# Reshaping a nanobody's interface with a DUF6960 protein

The target, a DUF6960 family protein from Deinococcus: MEKVRRFGLYPWFEEHGVHLVHSDDLDAWRALGPYGRVFELLGEEGEYLALGYGDQIFWVRPELWRELRDVPFGVGDRVQTQDRIEGIIYEALWHHQHEQAFYLILKQGRRTTKRYSKYDLT

The starting nanobody: EVQLVESGGGLVQPGGSLRLSCAASGSSFSKAFLAWYRQAPGKGRELVAGIDKGGRTVYADSVKGRFTISRDNAKNTLYLQMNSLRPEDTAVYYCAFFVYSEVTGATFRYWGQGTLVTVSS

The predicted pose of the binder on its target:
Amino acid sequence: MEKVRRFGLYPWFEEHGVHLVHSDDLDAWRALGPYGRVFELLGEEGEYLALGYGDQIFWVRPELWRELRDVPFGVGDRVQTQDRIEGIIYEALWHHQHEQAFYLILKQGRRTTKRYSKYDLT
Amino acid sequence: EVQLVESGGGLVQPGGSLRLSCAASGSSFSKAFLAWYRQAPGKGRELVAGIDKGGRTVYADSVKGRFTISRDNAKNTLYLQMNSLRPEDTAVYYCAFFVYSEVTGATFRYWGQGTLVTVSS
Repeated sequence: MEKVRRFGLYPWFEEHGVHLVHSDDLDAWRALGPYGRVFELLGEEGEYLALGYGDQIFWVRPELWRELRDVPFGVGDRVQTQDRIEGIIYEALWHHQHEQAFYLILKQGRRTTKRYSKYDLT
Repeated sequence: EVQLVESGGGLVQPGGSLRLSCAASGSSFSKAFLAWYRQAPGKGRELVAGIDKGGRTVYADSVKGRFTISRDNAKNTLYLQMNSLRPEDTAVYYCAFFVYSEVTGATFRYWGQGTLVTVSS
């Protein structure tokens, strides 16, 4: 079939080195806290991957990239919950023990704290 | 509220050029990640090119060297210059606009209506 959106993890801590992150992005990267977040791979240019998380783009070296399968949604996506209410994903996170993504949803202008899986959303 | 209007599509011969434009309404253009996607008949929507708020770009391998994405923040307009067009570039092209709302604390992805590009003899 056609190209699909690609998602993955970048399990970075300071001890891995700041050289792995483009210097222009380092402050935003630290503020985000990348560990445990599900990024979208937008592409590659030179020695960098372009990782998206909502409206933020981070240019990182490929060494820590871990691509995931079966991830259908990312931050910013409009989705519908089982009660037929539309929401917008504001966080996409990885549950390491269950090995699947879970999402936090903005509903009716308010951030909610329920954790949704791909099976809870359309 | 953001509205996106694409223009510049049409019929062009192989080897030709087109320039697509995407006019955006709203005040968040300069802070947004902007992108062009395309969807060929019977295929999924794929990223063609993206440009972040700092002007850094990413391209699909199939268009590198032929297409150039650019943004004009003063005119709230995103561009895609397409050169050396081939029949496989035939698709509906969509602009996409990712913007963070401080009011809601969420990032929204907006799509335009699309503009058709047909590359054919």

Numbering runs sequentially along each chain, with no antibody scheme. The nanobody's CDR1 and CDR2 meet a strand surface bearing target L42, I57 and W59, near the acidic D25. CDR3 stretches from target D55 toward I88, L106 and R111.

All structures here are predicted, and every effect on binding is a computational judgment of the modelled interface, not a measurement. Each candidate is built on the incumbent, the best design so far. Mutations always refer to the nanobody.

## 1. V58G+Y59I

Given V58G+Y59I, the variant is expected to fall short of the incumbent in binding. In CDR2, V58 rests against target G43, while Y59 only grazes target E45. The variant has no reliable pose. Glycine may remove useful packing, but the two mutations cannot be separated.

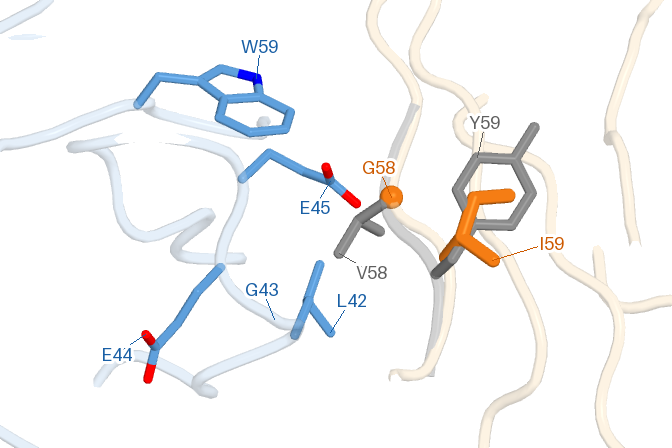
V58G+Y59I laid onto the incumbent's pose near target G43 and E45, with old side chains gray, new ones orange and target residues blue. Throughout, dashed lines are the polar contacts of just the one model drawn; the description keeps to bonds found in a majority of the models.

## 2. F33Y+A106F

Against the target, F33Y+A106F is predicted to perform worse than the incumbent. F33 in CDR1 lies on target L42 and I57, and A106 in CDR3 on target L106. No dependable pose emerges. An added hydroxyl or a bulky ring could each disturb these nonpolar contacts.

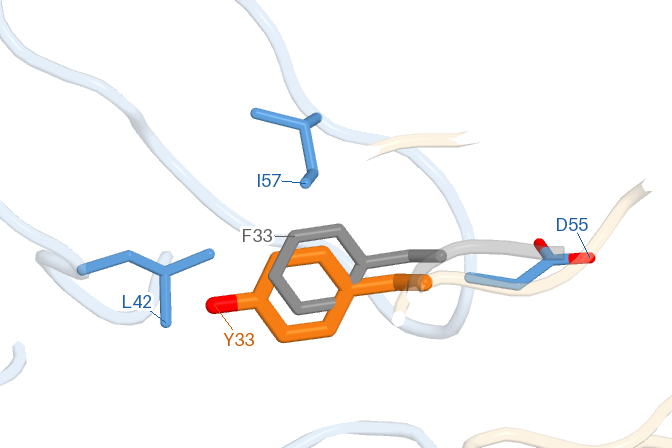
F33Y beside target L42, D55 and I57.

## 3. D52N+Y100F

With D52N+Y100F, predicted binding comes out weaker than the incumbent's. D52 in CDR2 sits against target I57, and Y100 in CDR3 brushes target D55. The variant sheds a charge and a hydroxyl, and its placement is too uncertain to show which matters.

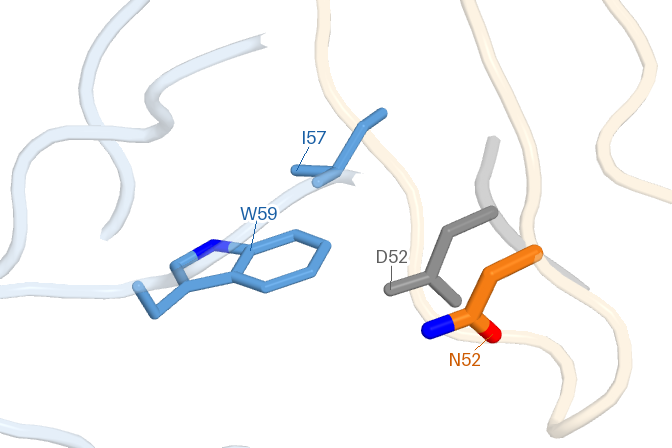
D52N beside target I57 and W59.

## 4. F108E

Given F108E, the variant is expected to surpass the incumbent. In CDR3, the phenylalanine lay against target I88 and L106. Glutamate keeps the I88 contact and forms a salt bridge with target R78, a pairing that probably outweighs the lost packing. F108E is carried forward.

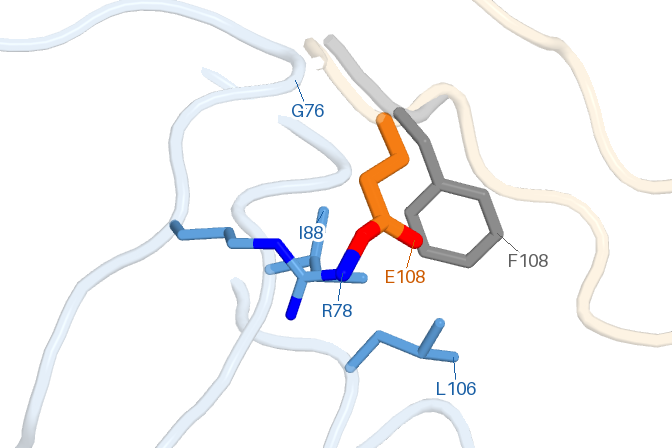
F108E among target R78, I88 and L106.

## 5. T107H

The T107H variant is predicted to perform worse than the incumbent. Threonine and histidine at this CDR3 position both touch target G54 and D55 and hydrogen-bond to D55, so the contacts do not explain the drop.

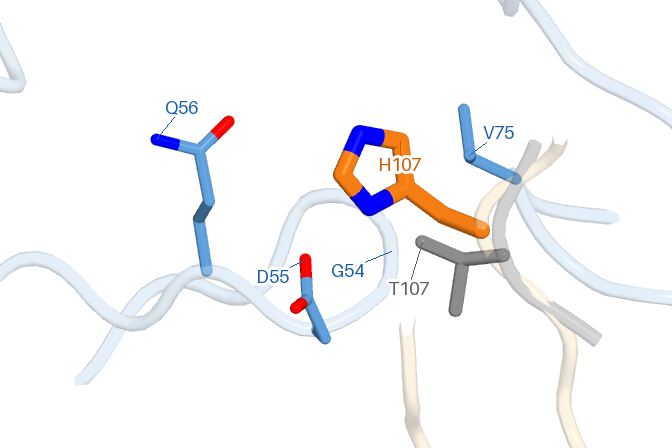
T107H beside target G54 and D55.

## 6. D52N

With D52N alone, computed binding comes out weaker. In this incumbent, D52 only skims target I57 and W59, whereas asparagine settles against W59. The closer contact brings no benefit, suggesting that the carboxylate has value the contacts do not reveal.

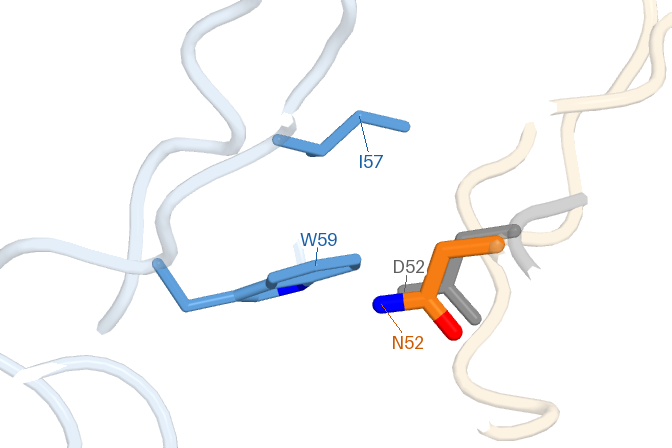
D52N next to target I57 and W59.

## 7. R56S+V58Y

Given R56S+V58Y, the variant is expected to fall far short of the incumbent. R56 in CDR2 forms a salt bridge with target D25 and leans on target W59, while V58 now touches target L42 and W59. The variant cannot be placed reliably. Serine lacks arginine's reach and charge, though the tyrosine may also contribute.

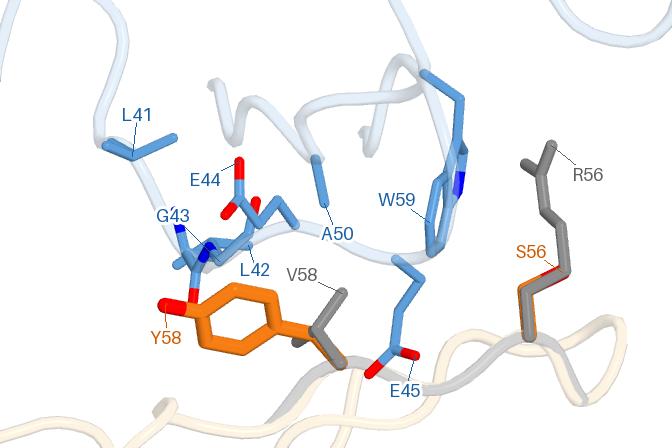
R56S+V58Y laid onto the incumbent's pose near target L42, G43 and W59.

## 8. R56Y+F98Y

Against the target, R56Y+F98Y is predicted to perform far worse than the incumbent, with no trustworthy pose. Tyrosine at 56 cannot reproduce the salt bridge to target D25. The other mutation adds a hydroxyl where F98, in CDR3, meets target D55, so the cause remains ambiguous.

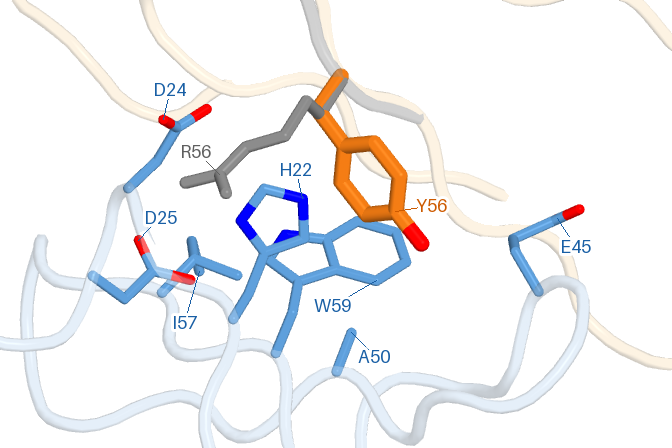
R56Y laid onto the incumbent's pose near target D25 and W59.

## 9. R56L

With R56L, predicted binding comes out far weaker, and the pose is again uncertain. This time position 56 is tested alone. Leucine could offer target W59 a nonpolar surface but has no charge for target D25. Arginine's charge and length therefore seem important, which also fits the serine and tyrosine results.

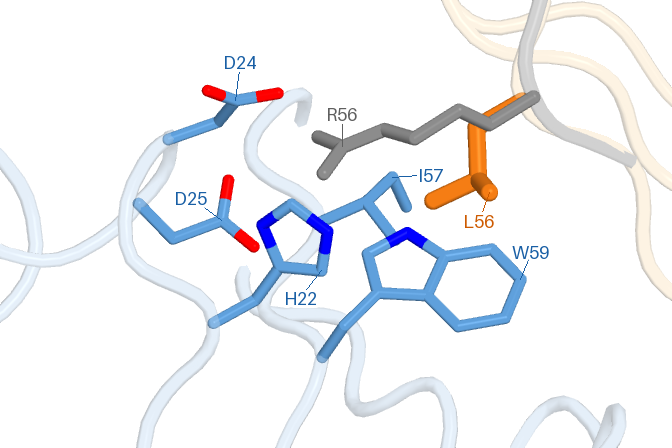
R56L laid onto the incumbent's pose near target D25 and W59.

## 10. F98N+T107Y

Given F98N+T107Y, the variant is expected to bind far less well than the incumbent. Both original residues contact target D55, T107 through a hydrogen bond. No convincing pose remains. As with histidine, a ring at 107 may suit this loop poorly, but F98N is not tested separately.

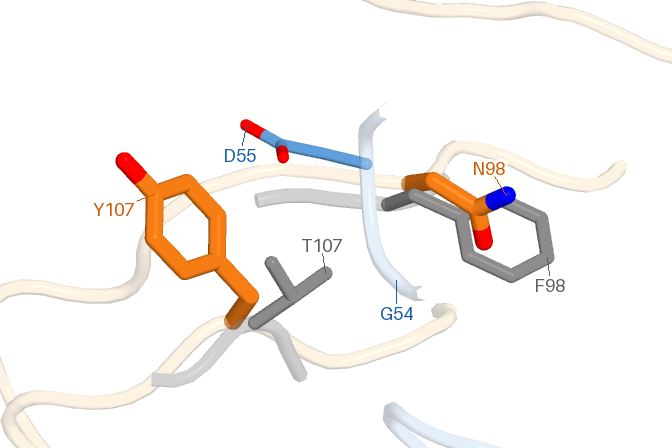
F98N+T107Y beside target G54 and D55.

## 11. D52M+T104M

The D52M+T104M variant is predicted to perform far worse than the incumbent. D52 lies at the edge of target I57 and W59, and T104 in CDR3 rests on target L106. Methionines might seem suited to such nonpolar neighbors, yet the variant finds no clear pose. Losing the carboxylate at 52 may again play a part.

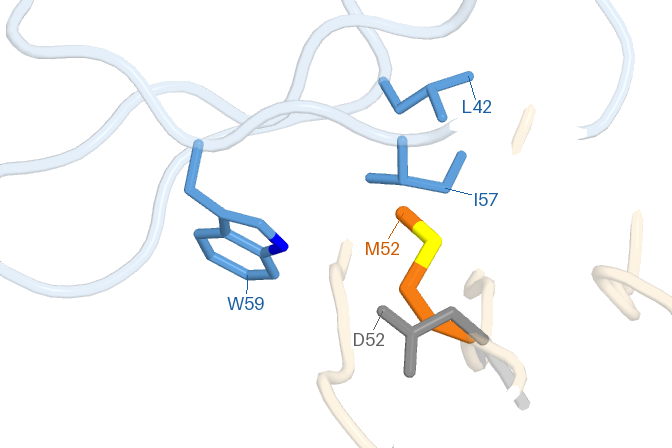
D52M laid onto the incumbent's pose near target L42, I57 and W59.

## 12. V58F+T104V

With V58F+T104V, predicted binding comes out far stronger. Valine at 58 reached target L42 and W59, and phenylalanine covers these plus G43 and A50. V104 only brushes target I88 and L106. Elsewhere, nanobody D52, A106 and T107 gain contact with target I57, I88 and G76, respectively.

The ring's broader nonpolar coverage is a plausible cause, although neither mutation is isolated. Both are kept.

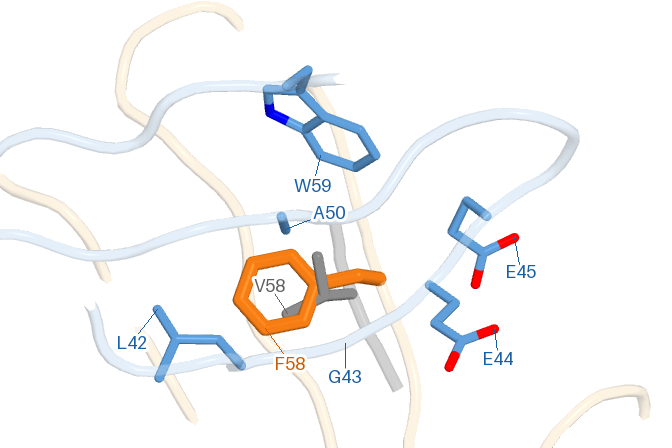
V58F among target L42, G43, A50 and W59.

## 13. E108Q

Given E108Q, the variant is expected to fall short of the incumbent. Glutamine lies against target I88 but loses the salt bridge to target R78. Since the two side chains are similar in size, the charge appears to be what glutamate contributes here.

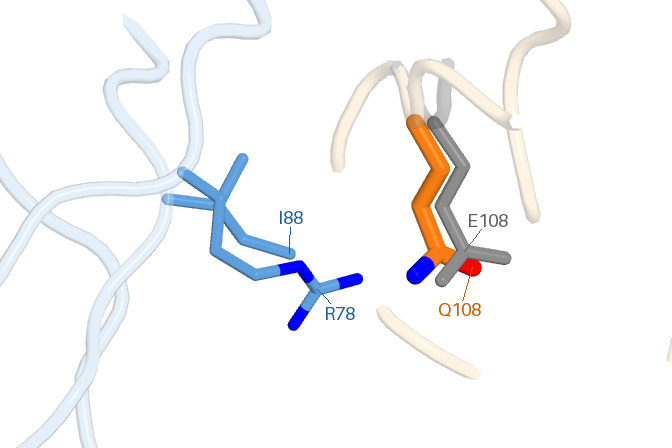
E108Q beside target R78 and I88.

## 14. S28G+F98A

Against the target, S28G+F98A is predicted to perform better than the incumbent. Position 28, in CDR1, makes no lasting contact before or after. Alanine at 98 still touches target D55, and nanobody R109 gains a hydrogen bond to the backbone of target V75. Removing the ring may let CDR3 settle closer. Both mutations are carried forward.

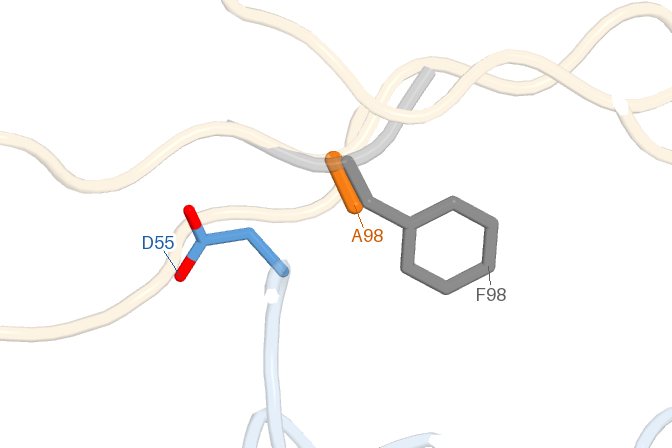
F98A beside target D55.

## 15. A98F

With A98F, computed binding comes out weaker. The restored ring touches target D55, as alanine did, but the bond from nanobody R109 to target V75 disappears. Because G28 stays, this reversal isolates a benefit of alanine at 98, apparently acting through another part of CDR3.

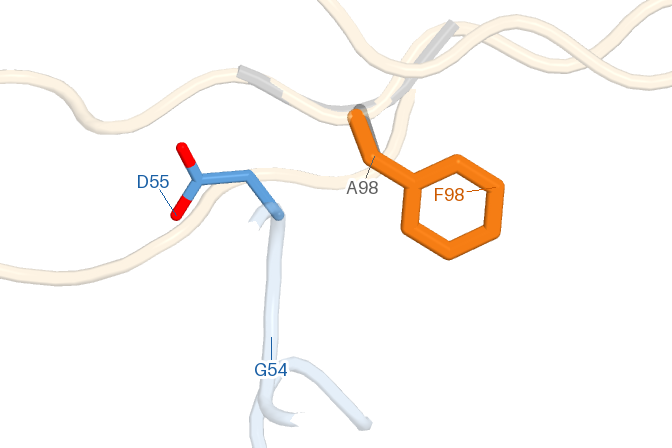
A98F beside target G54 and D55.

## 16. G54K+E108L

Given G54K+E108L, the variant is expected to surpass the incumbent. The CDR2 glycine had no stable contact. Lysine in its place forms a salt bridge with target D25 and a hydrogen bond to the backbone of target D24. Leucine at 108 gives up the salt bridge to target R78, only grazing R78 and I88.

The lysine's gains may outweigh that loss, but the pair does not show whether leucine itself helps. Both join the incumbent.

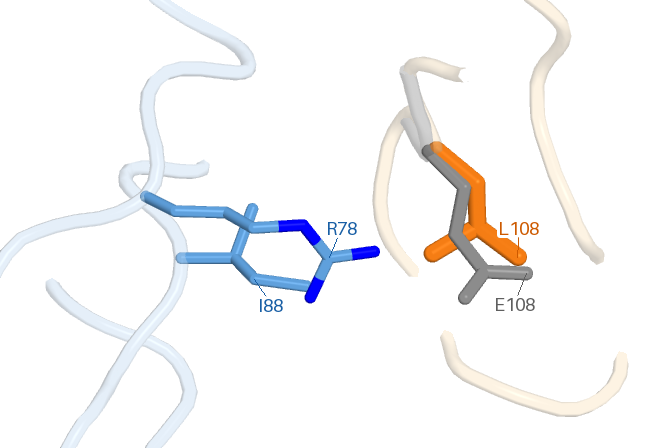
E108L beside target R78 and I88.

## 17. K54W+R56Y

The K54W+R56Y variant is predicted to perform far worse than the incumbent and lacks a reliable pose. K54 and R56 both pair with target D25, and neutral aromatics can replace neither salt bridge. This fits the earlier signs that this patch favors positive charge.

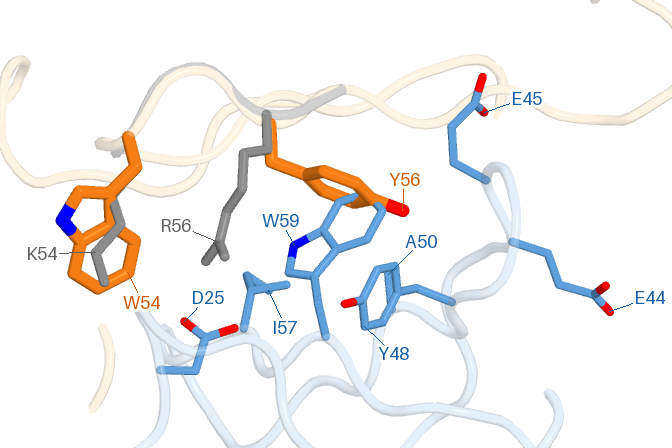
K54W+R56Y laid onto the incumbent's pose near target D25 and W59.

## 18. A98H+L108A

With A98H+L108A, predicted binding comes out weaker. Histidine still meets target D55, while alanine at 108 keeps only a faint touch on target R78. Nanobody Y100 loses a hydrogen bond to target R111, and V104 and A106 lose contact with target L106 and I88. Added bulk at 98, reduced bulk at 108, or both may unsettle CDR3.

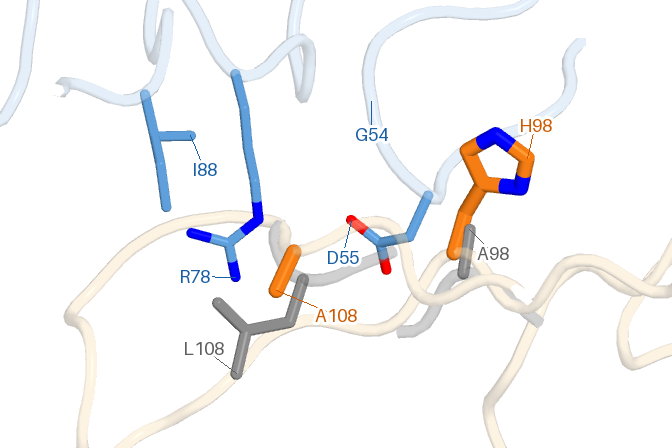
A98H+L108A near target D55, R78 and I88.

## The final design

The best design overall is candidate 16: EVQLVESGGGLVQPGGSLRLSCAASGSGFSKAFLAWYRQAPGKGRELVAGIDKKGRTFYADSVKGRFTISRDNAKNTLYLQMNSLRPEDTAVYYCAFAVYSEVVGATLRYWGQGTLVTVSS

It carries S28G+G54K+V58F+F98A+T104V+F108L. Its interface is modelled with confidence, and it is predicted to bind far better than the starting nanobody.

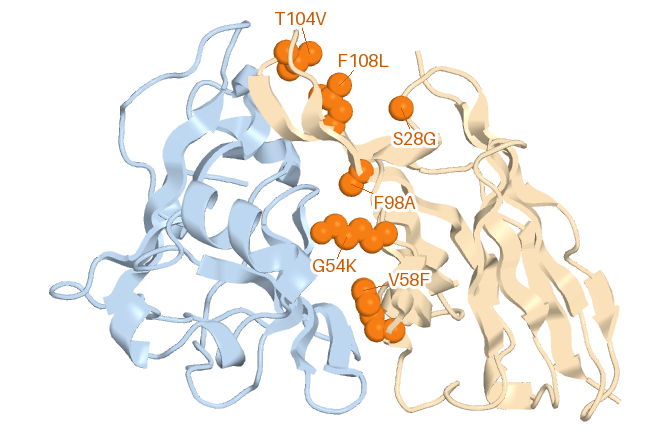
The final complex, with the target pale blue, the nanobody pale orange and side chains that differ from the start shown as orange spheres.

## What this target wants

The predictions favor long, positively charged side chains facing target D25. R56 has the firmest support, with K54 alongside it. On the neighboring strand surface, they favor nonpolar rings: nanobody F33 on target L42 and I57, and F58 across target L42, G43, A50 and W59. Aspartate is preferred at nanobody position 52.

In CDR3, they favor alanine at 98 and threonine at 107, both meeting target D55. The modelled loop is also held by nanobody R109 at target V75 and D77, Y100 and G105 at target R111, and V104 and A106 at target L106 and I88. At 108, glutamate facing target R78 beats phenylalanine and glutamine, while leucine is supported only together with K54.

The predictions argue against uncharged replacements for nanobody R56 or D52, and against bulky rings at 98 or 107.